# Minibinder mutations at the surface of a Hymenobacter nucleotidyl transferase domain

A surface that mixes exposed aromatic rings, charged side chains and open strand backbone poses a chemical problem: a binder must cover the nonpolar patches without leaving polar groups buried and unpaired. The target here, a polymerase nucleotidyl transferase domain-containing protein from Hymenobacter, presented such a surface to a 78-residue minibinder. All structures and binding effects were computed rather than measured, and may be mistaken.

Target sequence: MQQLPLSLDYVRQVVAEYFADKPVKKVQVFGSYARGEATAESDLDLLLEMEHPVGFAFFDYARNLEERLGLKVDVGTGVSEYIMRYIQRDLKTIYERAQRQAA

Starting binder sequence: SKMTKKEIKKELQELYNYFVSNPEIQISDNIMKMIAKSLLKSASKKARKYLIEQAKQLADDPQMKRLYEYLKELEKKQ

In the starting model, the binder's first helix lay against target Ser80, Tyr82, Ile83, Arg85 and Tyr86. The following loop crossed target Phe58, Phe59 and Thr77, and the second helix reached target Phe30, Asp45, Asp74 and Ile87. Each step mutated the binder and was compared with the running best, initially the starting design.

## The loop and its flanking helices

In step 1, Q26K+S38W was predicted to be severely damaging. Binder Gln26 had rested on target Phe58 and Phe59 and hydrogen-bonded through its backbone to Thr77, whereas binder Ser38 only grazed target Tyr86. The variant could not be placed reliably, so its contacts offered no explanation.

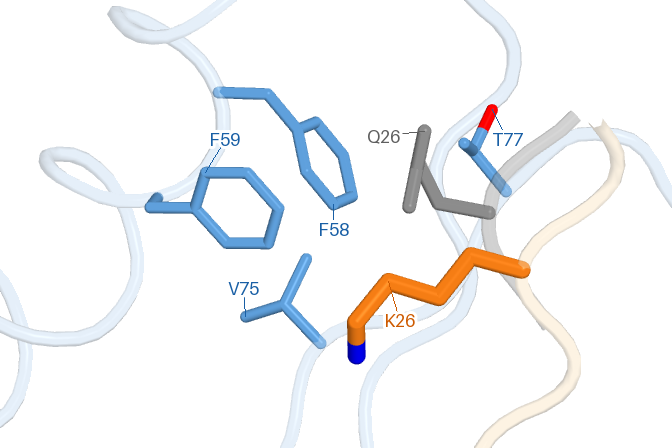
Q26K is shown with target Phe58, Phe59 and Thr77, with the old side chain gray, the new one orange and target residues blue. Throughout, dashed lines are the polar contacts of just the one model drawn; the discussion ignores those that don't recur across predictions.

Step 2, E24D+S38W, was predicted to bind worse. Binder Trp38 packed against target Tyr86, but the shorter Asp24 made no consistent contact, and binder Leu15 lost its backbone hydrogen bond to target Tyr82. The larger ring may have shifted the first helix.

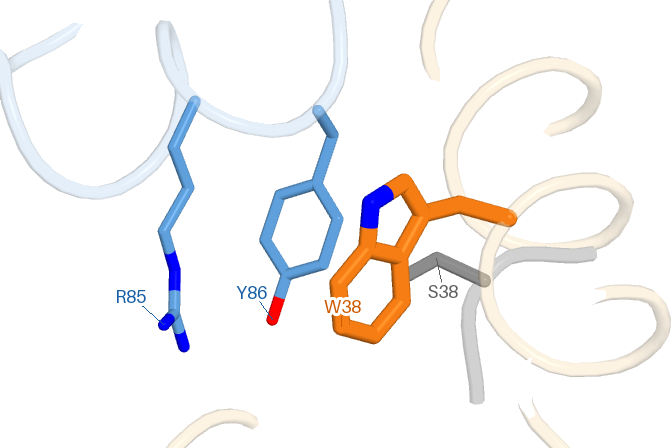
S38W is shown with target Arg85 and Tyr86.

E11R+I25V+Q26N, in step 3, was predicted to destabilize the complex. Binder Arg11 replaced a salt bridge to target Arg85 with a probably repulsive pairing of positive charges. Binder Val25 met target Gly78, but the shorter Asn26 no longer reached target Phe59, and hydrogen bonds to target Ser80 and Tyr82 disappeared.

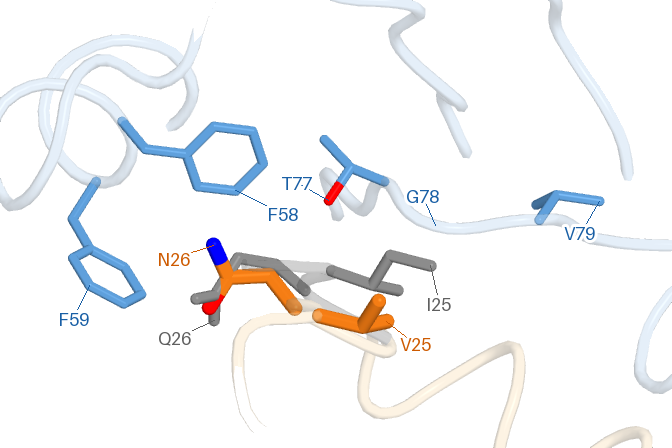
Q26N and I25V are shown with target Phe58, Phe59, Thr77 and Gly78.

## The first helix and the target's tyrosines

Step 4, E11Y+E14L+Y18L, was far inferior by the score and yielded no dependable pose. It removed both the acid facing target Arg85 and the ring lying on target Ser80, Tyr82 and Ile83; either loss could have mattered.

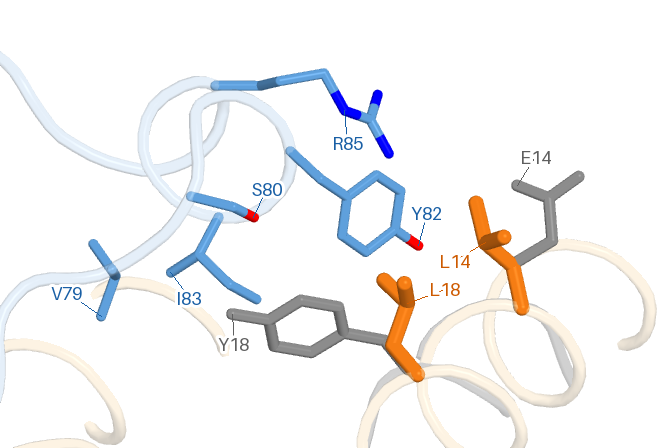
Y18L and E14L, overlaid on the earlier pose, are shown with target Ser80, Tyr82 and Ile83.

In step 5, E11D+E14R+Y18T was predicted to be very harmful, and its placement was uncertain. Binder Asp11 retained the charge but had less reach, Arg14 added positive charge nearby, and Thr18 was probably too small to cover target Tyr82 and Ile83.

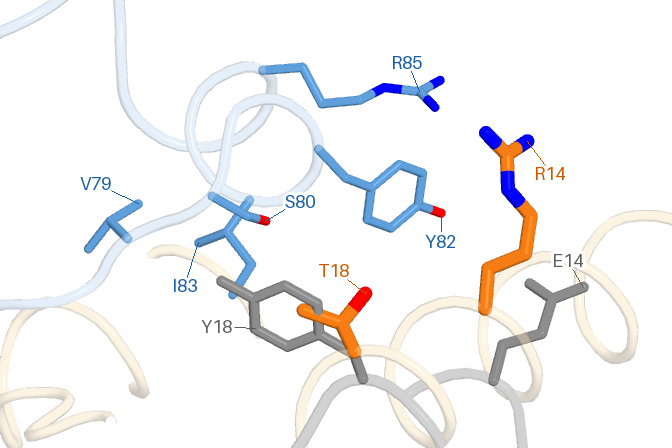
Y18T and E14R are shown with target Tyr82, Ile83 and Arg85.

Y18F+Q26K+M34Q, in step 6, was predicted to be advantageous and became the running best. Binder Phe18 kept its packing without the hydrogen bond to target Ser80, suggesting that the ring mattered more than the hydroxyl. Binder Lys26 retained target Phe58 and the backbone bonds to Thr77. Binder Gln34 left target Phe30 but stayed on Ile87 and hydrogen-bonded to the Gln88 backbone. Binder Ile31 gained target Val79, although hydrogen bonds from binder Ser28 and Asn30 to target Asp74 and Asp43, respectively, were lost. No single mutation could be credited.

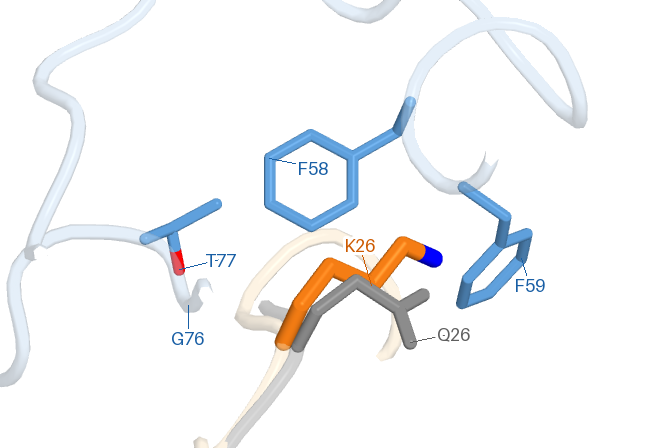
Q26K is shown with target Phe58, Phe59 and Thr77.

Step 7, E11Y+L15F+S28E, was predicted to bind much worse, with no settled pose. Besides removing the salt bridge, it enlarged binder Leu15, which fitted against target Tyr82 and Tyr86, and put an acid near target Asp74, risking crowding and repulsion.

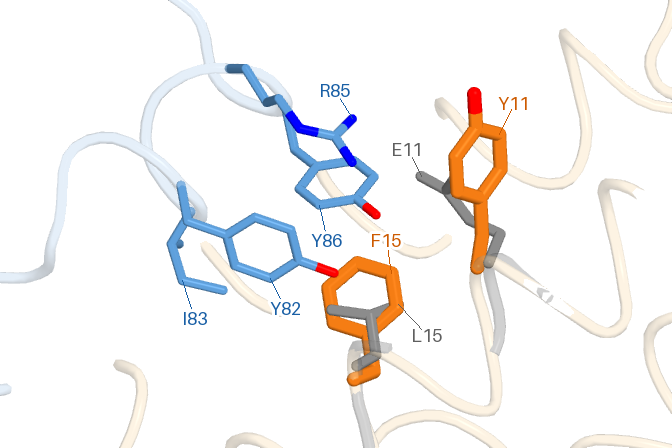
L15F and E11Y, overlaid on the earlier pose, are shown with target Tyr82, Arg85 and Tyr86.

For step 8, E14R+S28G+S38T, the prediction was strong destabilization, without a reliable arrangement. All three original binder residues touched the target only lightly. Arginine near target Arg85 or a glycine-loosened loop might have been responsible.

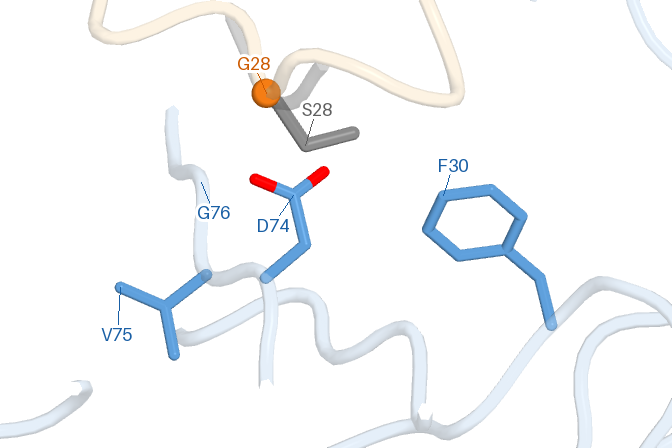
S28G is shown with target Phe30, Asp74, Val75 and Gly76.

In step 9, E11F+F19L+L39K was predicted to be highly damaging and could not be positioned with confidence. Binder Phe11 could not reproduce glutamate's polar bonds to target Arg85 and Tyr86. Binder Phe19 and Leu39 had scarcely met the target but may have supported the binder's fold.

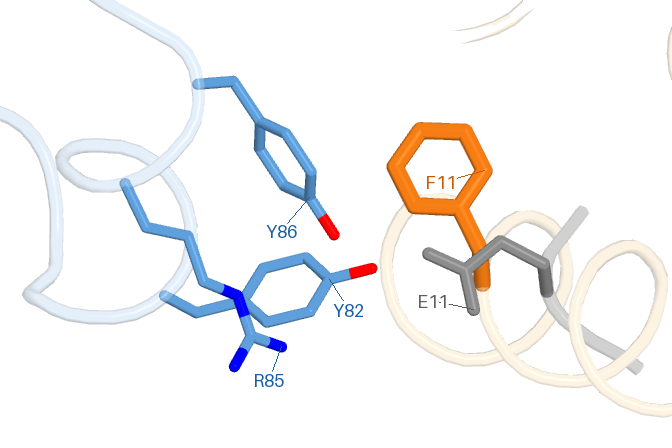
E11F is shown with target Tyr82, Arg85 and Tyr86.

## The loop, the target strand and the helix contacts

Step 10, E24D+K26Q, was inferior by the score. Binder Gln26 made the same contacts as lysine and Asp24 remained peripheral, while binder Ile31 lost target Val79. These small differences did not clearly explain the result.

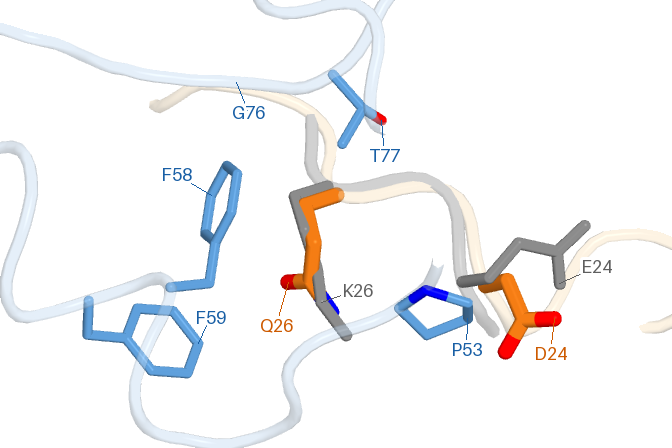
K26Q and E24D are shown with target Pro53, Phe58 and Thr77.

I25Q+K26W+I27Y, in step 11, was predicted to be harmful. Binder Tyr27 packed against target Val79 and Ile83, but Gln25 only brushed target Ser80 and Trp26 lost hold of target Phe58 and Thr77. Backbone bonds to target Asp74 and Tyr82 also vanished, suggesting that the bulkier loop had displaced the binder.

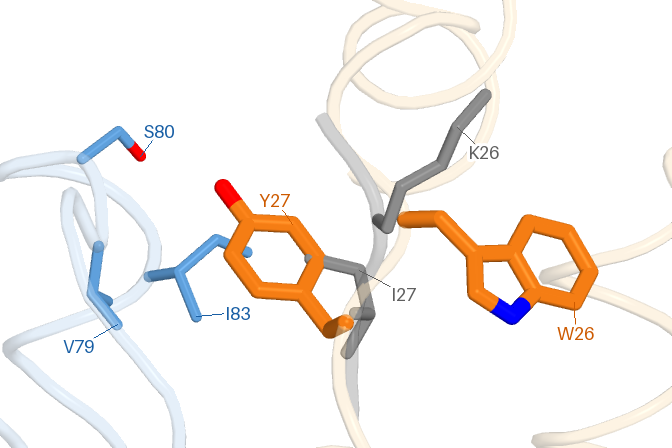
K26W and I27Y are shown with target Val79, Ser80 and Ile83, with the old binder overlaid on the new pose.

In step 12, E24D+S38W was predicted to stabilize the complex and was carried forward. Binder Trp38 again covered target Tyr86, offering far more nonpolar surface than serine. This time binder Asp24 settled against target Pro53 and Leu15 kept its backbone bond. The same pair had fared worse in step 2, so its value apparently depended on the mutations from step 6.

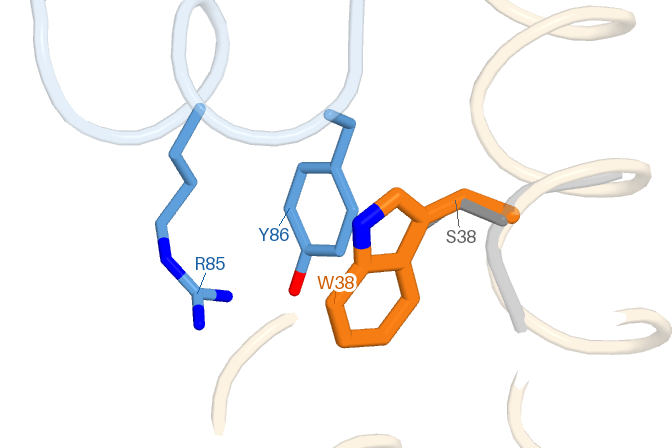
S38W is shown with target Arg85 and Tyr86.

Step 13, I25F+D29I+I31R, was predicted to bind far worse and gave no trustworthy pose. Binder Ile31 had nestled among target Phe30, Leu47, Val79 and Ile87, where burying an arginine would probably be costly. The other mutations enlarged the loop and removed an acid at the start of the second helix.

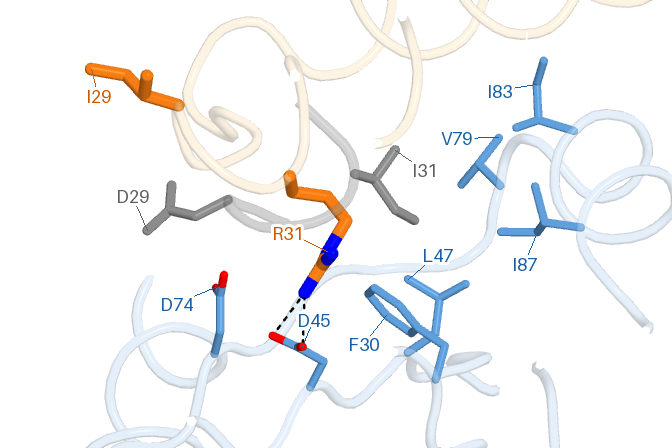
I31R and D29I are shown with target Phe30, Leu47, Asp74, Val79 and Ile87.

E11Q+F18L, in step 14, was predicted to be very damaging, leaving the pose unresolved. Although conservative, the mutations removed the charge facing target Arg85 and the ring against target Tyr82 and Ile83, echoing step 4.

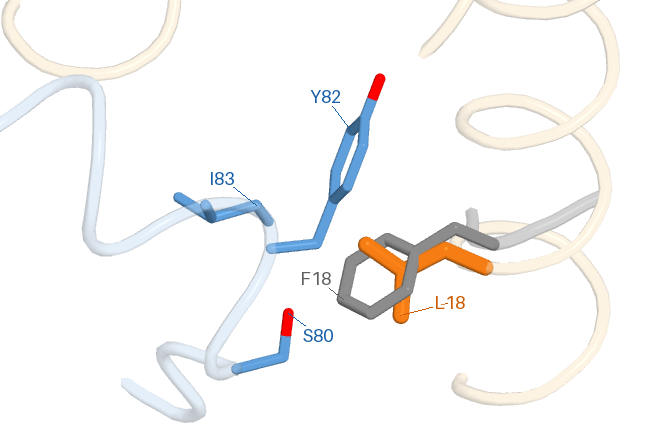
F18L is shown with target Ser80, Tyr82 and Ile83.

## The rim and the polar contacts

In step 15, E14D+S21E+L40F was predicted to be helpful and became the running best. Binder Asp14 merely skimmed target Tyr82, as glutamate had, and positions 21 and 40 made no consistent target contact before or after. The contacts did not explain the gain.

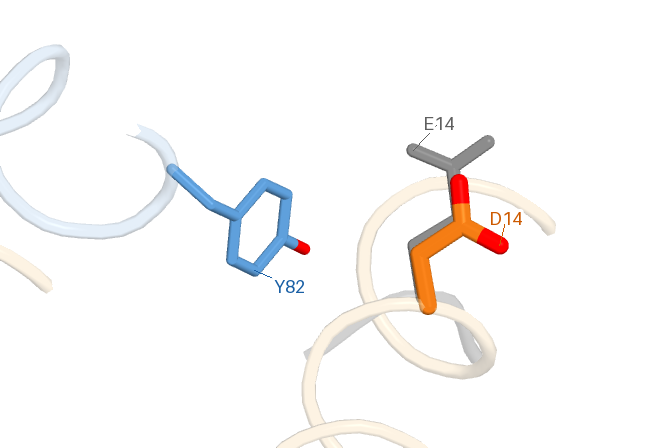
E14D is shown with target Tyr82.

Step 16, D24Y+I25Y+D29A, was predicted to destabilize the complex greatly. Binder Tyr25 engaged target Ser80 and Ile83, and Gln34 found new partners, but Tyr24 and Ala29 lost target Pro53 and Asp74. Binder Lys26 also detached from target Phe58 and Thr77. As in step 11, new aromatic contacts apparently could not compensate for the loop leaving the strand.

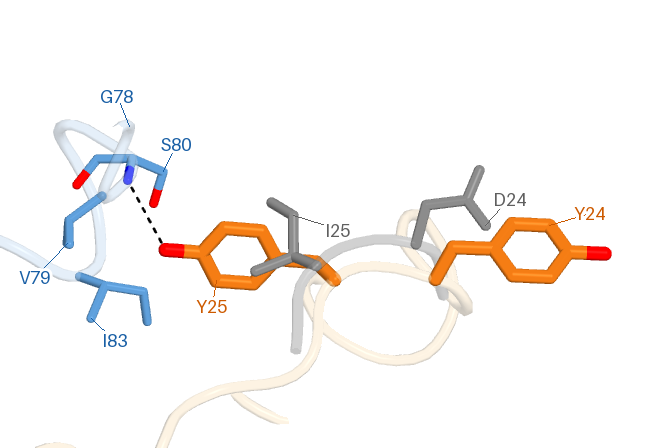
I25Y and D24Y are shown with target Val79, Ser80 and Ile83, with the old binder overlaid on the new pose.

E11Q+K26R+S28T, in step 17, was markedly inferior by the score. Binder Arg26 added packing on target Gly76, and Thr28 pressed against target Phe30, Asp74 and Val75. However, binder Gln11 lost the salt bridge despite still bonding to target Tyr86. Binder Asn30 lost its backbone bond to target Asp74, and packing on target Pro53 and Val79 lapsed, perhaps because threonine wedged the surfaces apart.

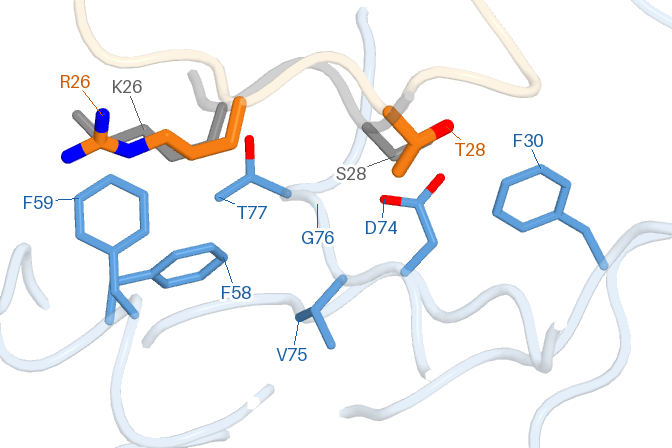
K26R and S28T are shown with target Phe30, Phe58, Asp74 and Thr77.

In step 18, E11R+D14L+S28N was predicted to be very harmful, and no credible pose emerged. It again set a positive charge opposite target Arg85, while removing a neighbouring acid and enlarging the serine beside the target strand.

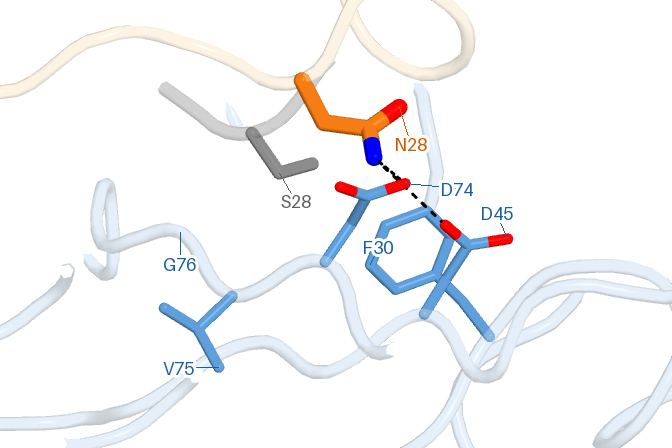
S28N is shown with target Phe30, Asp74 and Val75.

Step 19, E11V+N30W, was predicted to bind much worse and could not be docked reliably. Binder Asn30 had packed on target Phe30 and hydrogen-bonded to Asp45 and Asp74, a polar niche probably too tight for tryptophan. Binder Val11 also removed the salt bridge.

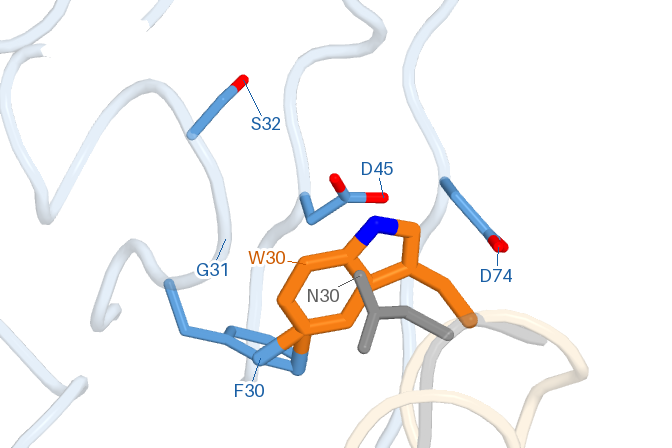
N30W is shown with target Phe30, Asp45 and Asp74.

## The whole interface

The best design came from step 15 and carried E14D+Y18F+S21E+E24D+Q26K+M34Q+S38W+L40F. It was predicted to bind far better than the start, with a confidently modelled interface.

Final binder sequence: SKMTKKEIKKELQDLYNFFVENPDIKISDNIMKQIAKWLFKSASKKARKYLIEQAKQLADDPQMKRLYEYLKELEKKQ

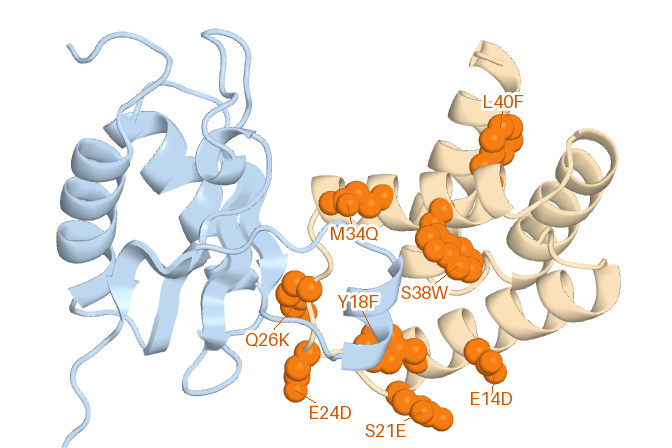
The final complex is shown with the target pale blue, the binder pale orange and the side chains that differ from the start as orange spheres.

Because mutations always came in groups, preferences at single positions remained inferences. On the binder's first helix, the predictions favored Glu11 opposite target Arg85, Leu15 against target Tyr82 and Tyr86, and an aromatic ring at position 18 over target Tyr82 and Ile83. Every variant that replaced Glu11 fared worse.

In the binder's loop, they favored Asp24 near target Pro53, a small Ser28, and a long, flexible side chain such as Lys26 lying on target Phe58 and Phe59 while its backbone paired with Thr77. On the second helix, they favored a compact, polar Asn30 at target Asp45 and Asp74, and nonpolar Ile31 and Ile35 on the patch spanning target Phe30, Ile83 and Ile87. Binder Gln34 reached the target's Gln88 backbone, and Trp38 suited target Tyr86 once the step 6 mutations were present.

The predictions disfavored positive charge facing target Arg85, charge within the nonpolar patch, bulk at binder positions 28 and 30, and large loop residues that gained packing at the expense of backbone hydrogen bonds to the target strand.